# A nanobody against the acetyltransferase At1g77540

A tryptophan on a short helix was the most distinctive residue of the site studied on the plant acetyltransferase At1g77540. Beside it lay a longer helix bearing serine, histidine, valine and glutamate. All structures and outcomes here were computed, with each mutation's effect inferred from a predicted interface rather than measured.

Target: MTNTAATTEAKMATEPPKIVWNEGKRRFETEDHEAFIEYKMRNNGKVMDLVHTYVPSFKRGLGLASHLCVAAFEHASSHSISIIPSCSYVSDTFLPRNPSWKPLIHSEVFKSSI

Starting nanobody: QVQLVESGGGLVQAGGSLRLSCAASGFLLKFYYKGWYRQAPGKEREFVAAIDPADGSTYYADSVKGRFTISRDNAKNTVYLQMNSLKPEDTAVYYCAVGLAEEPGGRFFYYYWGQGTQVTVSS

Computed backbone of the complex, before any changes:
């Protein structure tokens, strides 16, 4: 990973996919609604439980799943909300690859050993 | 509003040094991979350096190893590029970029790019 990451060509996006917050459906999604990350609010709105990430197979390889996670985590950070990573993509792929986001994880999750 | 602003470019003689800064507003740099890229006239944008947000590991293009140093200051929401022993071939517009590690194999997706700062190295 380290040497490959250093020599891997960065994907230059002219513009990353726009991710919009759909509060009514409790998800962050692409503008065409085809890819999304769903959440449930807990603890009187102080905890966002990321429960399901969906990207259609023909949209994979475009970084959409990580964009969806970032949208959710940035929302949580700016609103002093902590995250529960119930979705396996978040817990098993996003966080291990981008561990700098782990401080936003809800403290009870740390006690049960992520 | 999300913004990345580079500074520190200019005209310098070969063998000289410059320090580039890239300040972020509207989001926290500490979460993201930070990188520097450059583009000379008529050429494609090329990788220069990057820093891993989690452990601070640094990566460099072969052409700049030993001469350039990337660093960060999370408290100032800023990433730096110290450029020493500059050569005329380092002449380019330098861009900072922030993004994430995505998928196995180490691909990066950069979400935000700065406007660029010109570095000109005269012989």
């Amino acid at each position: 990973m380290t040497n490959t990451a250093a020599t891997t060509e960065a994907k230059m996006a002219t513009e990353p996919p726009k991710i919009v917050w759909n509060e009514g459906k409790r998800r962050f999604e692409t503008e065409d609604h085809e890819a999304f990350i769903e959440y449930k609010m807990r603890n009187n709105g102080k905890v966002m439980d990321l429960v399901h990430t969906y990207v259609p197979s023909f949209k994979r390889g475009l970084g959409l799943a990580s964009h969806l996670c970032v949208a959710a985590f940035e929302h949580a950070s700016s609103h002093s909300i902590s995250i529960i990573p119930s979705c396996s993509y978040v817990s098993d792929t996003f966080l291990p690859r981008n561990p700098s986001w782990k401080p936003l994880i809800h403290s009870e999750v740390f006690k049960s050993s992520i | 509003q999300v913004q990345l602003v580079e500074s520190g470019g200019g005209l310098v003689q070969a063998g000289g040094s410059l320090r580039l800064s890239c300040a972020a507003s509207g989001f926290l740099l500490k979460f993201y991979y930070k990188g520097w890229y450059r583009q000379a006239p008529g050429k494609e944008r090329e990788f220069v350096a990057a820093i891993d947000p989690a452990d601070g590991s640094t990566y460099y293009a072969d052409s700049v190893k030993g001469r350039f140093t990337i660093s960060r200051d999370n408290a100032k929401n800023t990433v730096y590029l110290q450029m020493n022993s500059l050569k005329p071939e380092d002449t380019a517009v330098y861009y900072c970029a922030v993004g994430l590690a995505e998928e196995p194999g180490g691909r990066f997706f950069y979400y935000y790019w700065g406007q660029g700062t010109q570095v000109t190295v005269s012989s």

Numbering is sequential along each chain, not by an antibody scheme. Initially, the binder's F31 and Y32 in CDR1 and L100 in CDR3 surrounded target W101, while the rest of CDR3 reached target R97 and the N-terminal region. Every mutation was in the binder, and each mutant was compared with the running best.

## Y59V + G105Q + F109V

Y59 in CDR2 and G105 in CDR3 grazed the target's N-terminus, while F109 in CDR3 lay against target K11, L62 and G63. With these mutations, the predicted interaction was essentially undisturbed, and the starting design was retained. V109 held no steady contact, but the pose shifted and binder Y111 reached target P16, perhaps compensating.

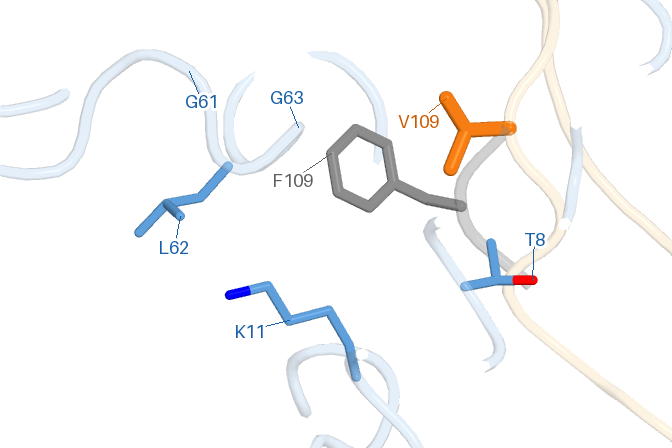
F109V near target K11, L62 and G63, with the old side chain gray, the new one orange and target residues blue. Dashes in these pictures mark polar contacts in a single prediction; the discussion ignores those that don't recur across predictions.

## E102D + F109L + Y111R

In CDR3, E102 hydrogen-bonded to target S66, F109 lay against target K11, L62 and G63, and Y111 touched target H67. These mutations were expected to strengthen the complex and were carried forward. In a shifted pose, D102 kept the S66 bond and L109 settled on target G63 and H67. R111 formed a salt bridge with target E74, which also gained a hydrogen bond from binder Y112. Pairing that carboxylate plausibly helped, though no mutation was isolated.

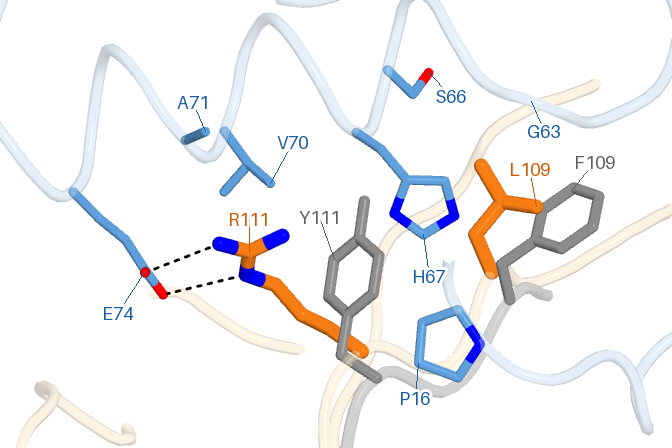
Y111R and F109L beside target G63, H67, V70 and E74.

## F31V

F31 in CDR1 rested on target W101 and L104, with backbone hydrogen bonds to target S100 and W101. Predicted binding went down sharply, and the mutation was discarded. No reliable pose emerged, suggesting that valine was too short to replace the ring's hydrophobic contact.

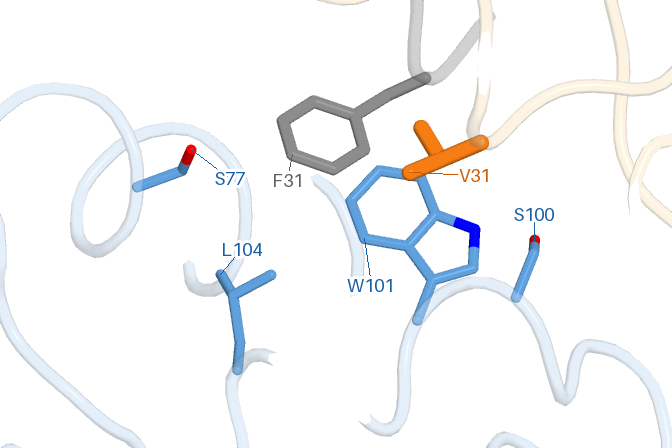
F31V beside target S77, S100, W101 and L104.

## K30D

K30 in CDR1 only brushed target S100. When K30D was introduced, modelled binding was weakened, and lysine stayed. Aspartate brushed the same serine, so the contacts did not explain the loss.

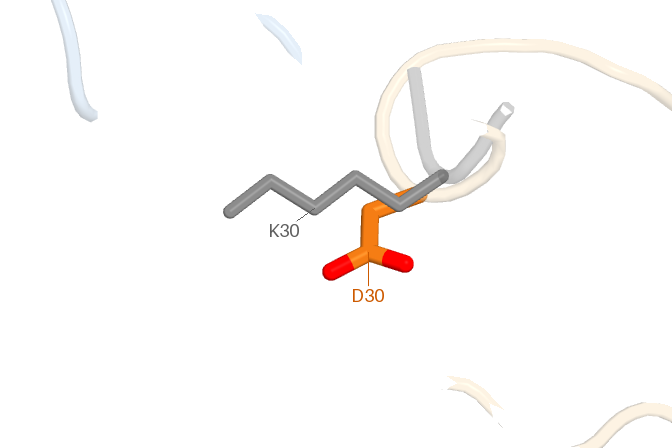
K30D, with no target residue near enough to be drawn.

## L100F

L100 in CDR3 sat against target S66, V70 and W101. Owing to L100F, the predicted interaction was reinforced, and this mutant became the running best. Phenylalanine covered target S66, H67 and V70, while binder F27 gained contact with target E74 and W113 with target P16. The broad ring probably fitted this helix face better.

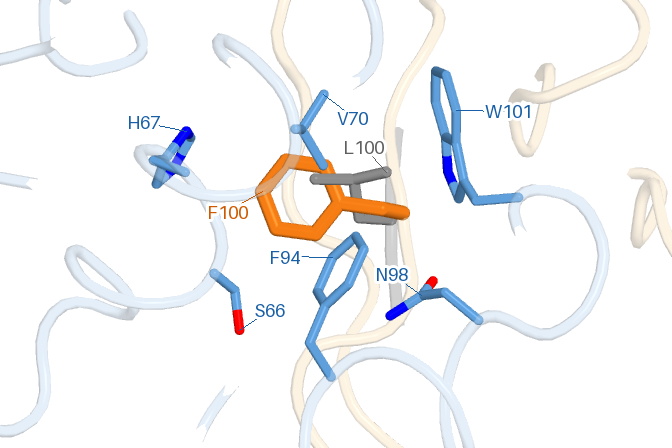
L100F among target S66, H67, V70 and W101.

## D52N + F100L + R107P

D52 in CDR2 had no steady partner, F100 covered target S66, H67 and V70, and R107 in CDR3 hydrogen-bonded to the backbone of target G61. The mutations were expected to leave the complex about as stable, and were not adopted. Leucine returned to target W101 and proline lost the G61 bond. The pose shifted, however, and a new salt bridge from binder D102 to target R97 may have offset the losses.

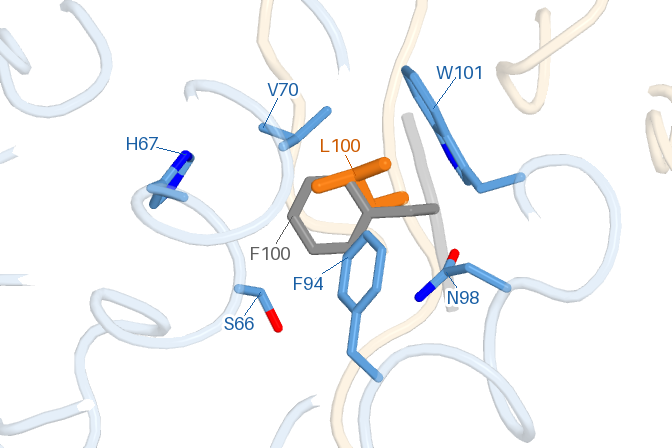
F100L among target S66, H67, V70 and W101.

## Y59R + P104K + Y110H

Y59 had no steady partner. In CDR3, P104 leaned on target R97, and Y110 skimmed target P16 and H67. Predicted binding went up, and all three mutations were kept. The new side chains made only glancing contacts, but the pose shifted: binder A101 met target R97, and E103 hydrogen-bonded to target Y89 and made a backbone bond with R97. The benefit may therefore have been indirect, perhaps through removal of the proline's constraint on the loop.

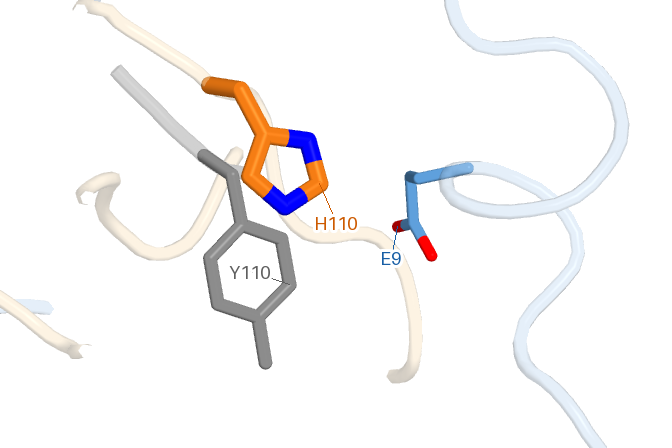
Y110H near target E9.

## F100R

F100 lay across target S66, H67 and V70. When arginine was introduced, modelled binding was greatly weakened, so phenylalanine remained. The mutant had no dependable pose, probably because a charged group was poorly accommodated against this largely uncharged patch.

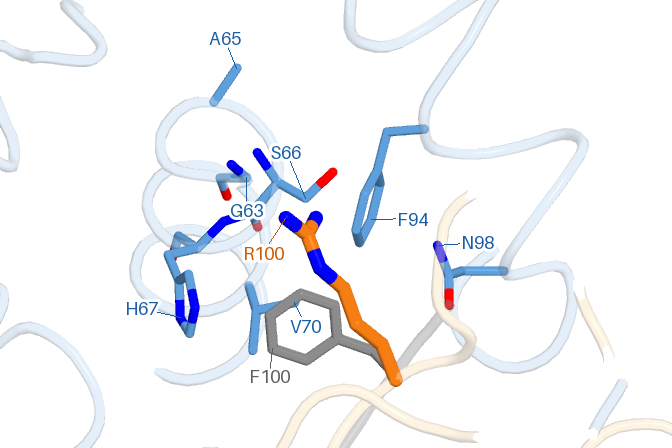
F100R overlaid on the earlier pose, near target S66, H67, V70 and F94.

## G105D + G106N + L109R

In CDR3, G105 grazed target R97, G106 had no steady partner, and L109 rested on target G63 and H67. With these mutations, the predicted interaction was undermined, and they were dropped. D105 formed a salt bridge with target R97, and R109 turned to target G61 and L62. These gains apparently did not repay the costs, which may have included lost glycine flexibility and the broken bond between binder E103 and target Y89.

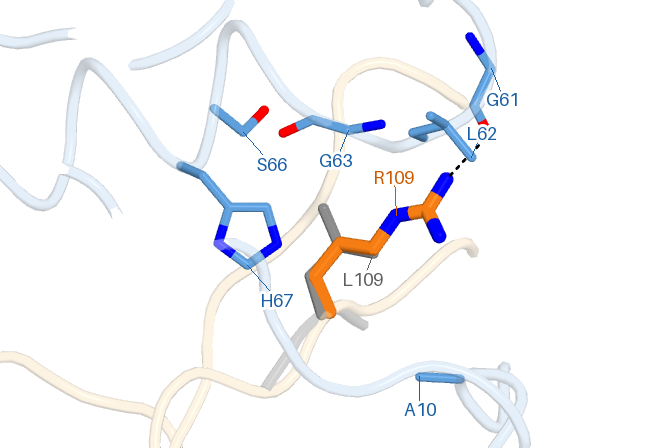
L109R near target G61, L62, G63 and H67.

## R59Q + F100I + D102N

R59 brushed target N3, F100 covered the S66–V70 patch of the target, and D102 lightly touched target G63, S66 and R97. The mutations were expected to weaken the complex severely and were rejected. No trustworthy pose was found. Isoleucine, branched near the backbone, may have fitted the ring's place poorly, but it was not tested alone.

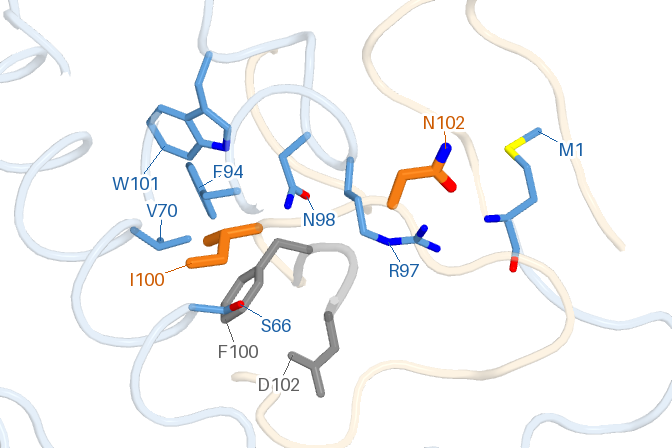
F100I and D102N overlaid on the earlier pose, near target S66, V70, R97 and W101.

## F31E

F31 now lay against target S77, W101 and L104, with a backbone hydrogen bond to target S100. Predicted binding fell steeply, and F31 was retained. As with valine, no reliable pose remained; glutamate presumably both removed the ring contact and put a charge against nonpolar side chains.

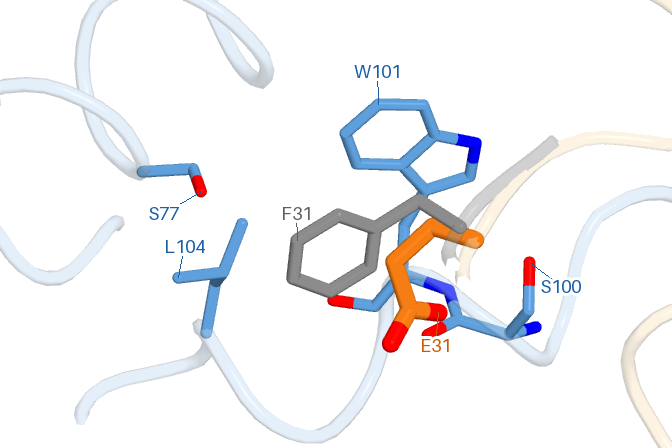
F31E overlaid on the earlier pose, beside target S77, S100, W101 and L104.

## E103N + G106T + L109Y

E103 in CDR3 bonded to target Y89 and R97, G106 had no steady partner, and L109 touched target G63 and H67. When these mutations were introduced, modelled binding was weakened, and the running best stood. N103 kept both bonds and added one to target S66, and Y109 added target L62, although binder A101 lost target R97. A wider set of contacts was thus no guarantee of a better prediction, and the cause remained unclear.

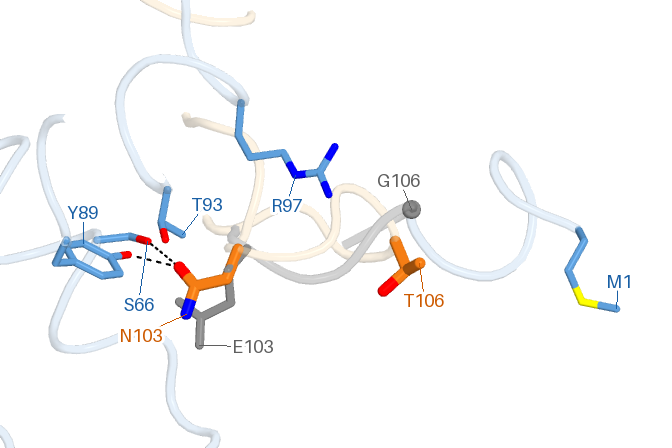
E103N and G106T, with target S66, Y89, T93 and R97.

## D52K

D52 in CDR2 made no lasting contact with the target. Owing to D52K, the predicted interaction was badly undermined, and the mutant, which lacked a credible pose, was set aside. The contacts offered no explanation. Since asparagine had been tolerated in an earlier combination, lysine's length or positive charge may have been responsible.

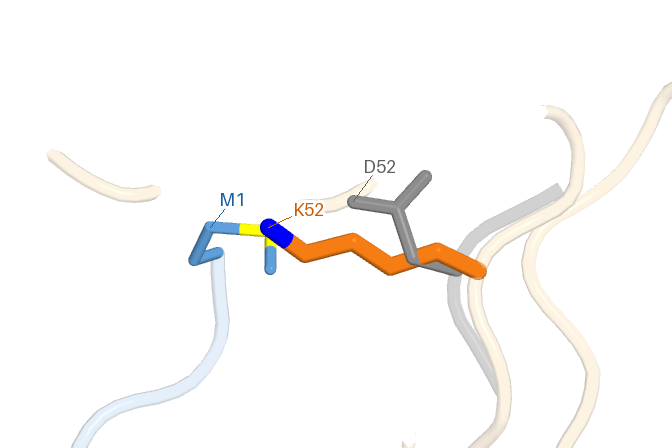
D52K overlaid on the earlier pose, near target M1.

## F31I + G106S + Y112D

F31 rested on target S77, W101 and L104, G106 had no steady partner, and Y112 in CDR3 hydrogen-bonded to target E74. These mutations were expected to weaken the complex greatly and were not kept. In a shifted pose, I31 still touched target W101 but missed S77 and L104. D112 lost target E74, which would tend to repel it. Either loss could have contributed.

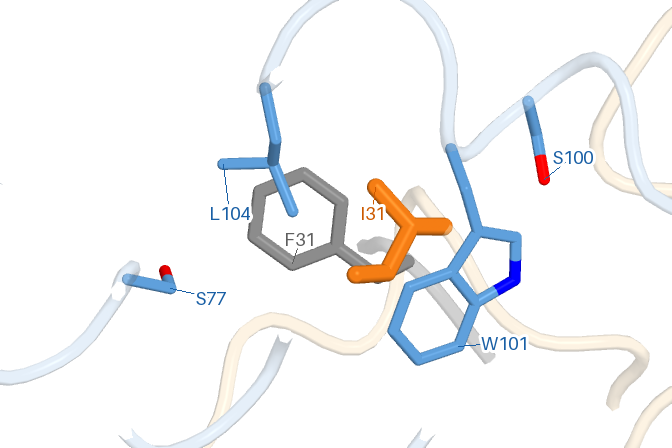
F31I beside target S77, S100, W101 and L104.

## F27H + F31W + F108H

In CDR1, F27 lay on target E74 and F31 on target S77, W101 and L104; F108 in CDR3 lay on target E9. Predicted binding dropped sharply, and all three phenylalanines stayed. No convincing pose was obtained. Tryptophan may have been too bulky at position 31, although the two histidines could equally have been at fault.

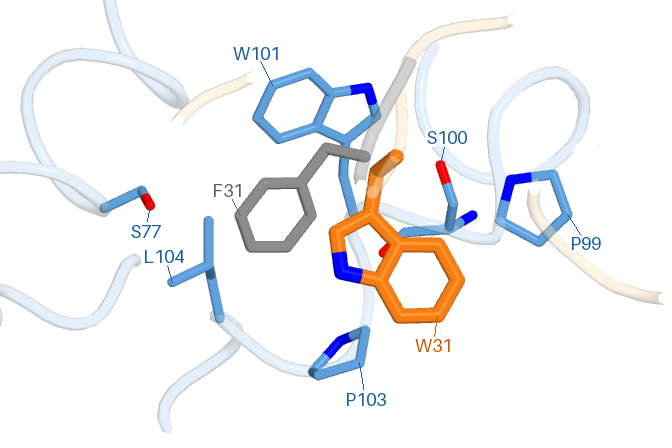
F31W overlaid on the earlier pose, near target S77, S100, W101 and L104.

## R59Y + F100L + G106P

R59 brushed target N3, F100 covered target S66, H67 and V70, and G106 had no steady partner. When these mutations were introduced, modelled binding was much weakened, and they were discarded. Leucine traded target H67 for F94, N98 and W101, the pose shifted, and binder E103 lost its bond to target Y89. Leucine had been tolerated in another combination, so a loop stiffened by proline or the loss of R59 may have shared the blame.

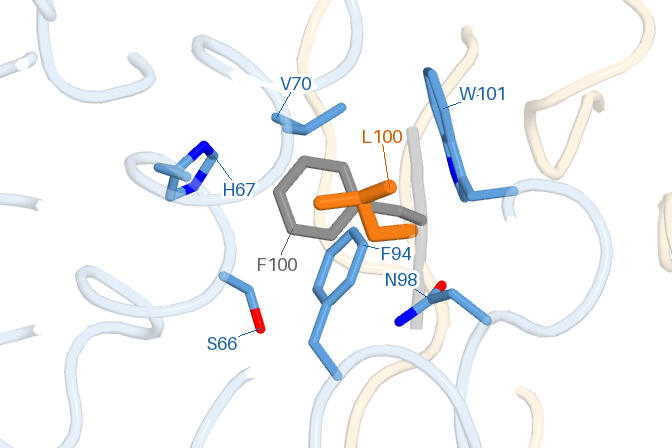
F100L among target S66, H67, V70, F94 and W101.

## F100T + R107S + H110Y

F100 covered target S66, H67 and V70, R107 bonded to target G61, and H110 skimmed target E9, P16 and H67. With these mutations, the predicted interaction was strongly undermined, and the running best was unchanged. In a shifted pose, T100 hydrogen-bonded to target S66 but left H67 and V70, while S107 exchanged the G61 bond for contact with target T7. Lost coverage of the helix was a plausible cause, though not an isolated one.

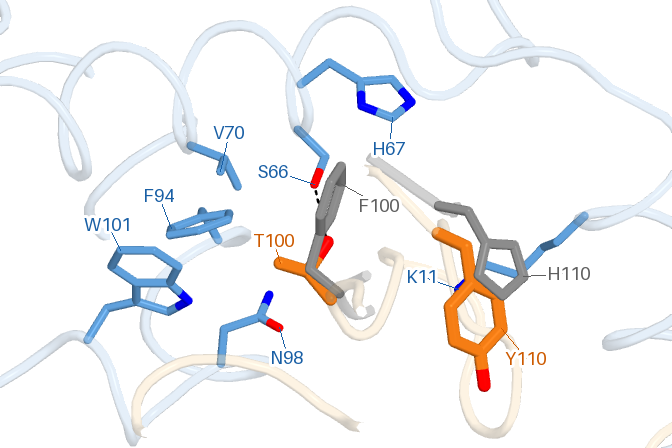
F100T and H110Y, with target K11, S66, H67, V70 and N98.

## The final design

The best design carried Y59R + L100F + E102D + P104K + F109L + Y110H + Y111R. It had a confidently modelled interface and was predicted to bind far better than the start.

Final nanobody: QVQLVESGGGLVQAGGSLRLSCAASGFLLKFYYKGWYRQAPGKEREFVAAIDPADGSTRYADSVKGRFTISRDNAKNTVYLQMNSLKPEDTAVYYCAVGFADEKGGRFLHRYWGQGTQVTVSS

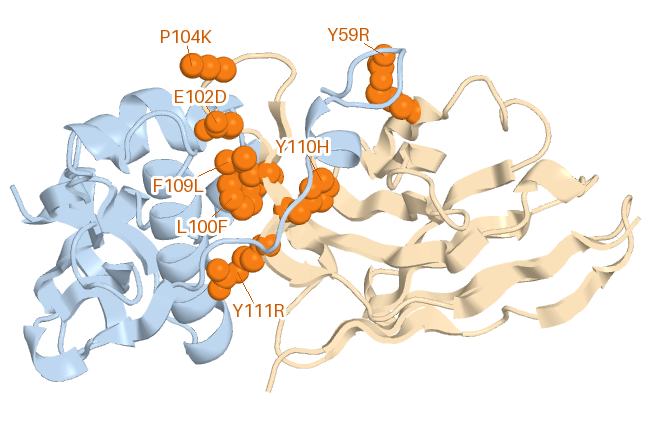
The whole final complex, with the target pale blue, the binder pale orange and side chains that differ from the start as orange spheres.

## What the target wants from a binder

The predictions favored two phenylalanines, binder F31 against target W101 and L104, and binder F100 across target S66, H67 and V70. These had the clearest support from single mutations. With evidence only from combinations, they also favored R111 and Y112 as partners for target E74, leucine at 109 against target G63 and H67, and a CDR3 conformation that brought binder A101 and E103 to target R97 and Y89.

They disfavored valine or glutamate at binder position 31, arginine at 100, and the charge reversals K30D and D52K, even though those last two positions made little or no contact. Every mutant replacing binder G106 also fared worse, always alongside other changes, so glycine was the cautious choice there.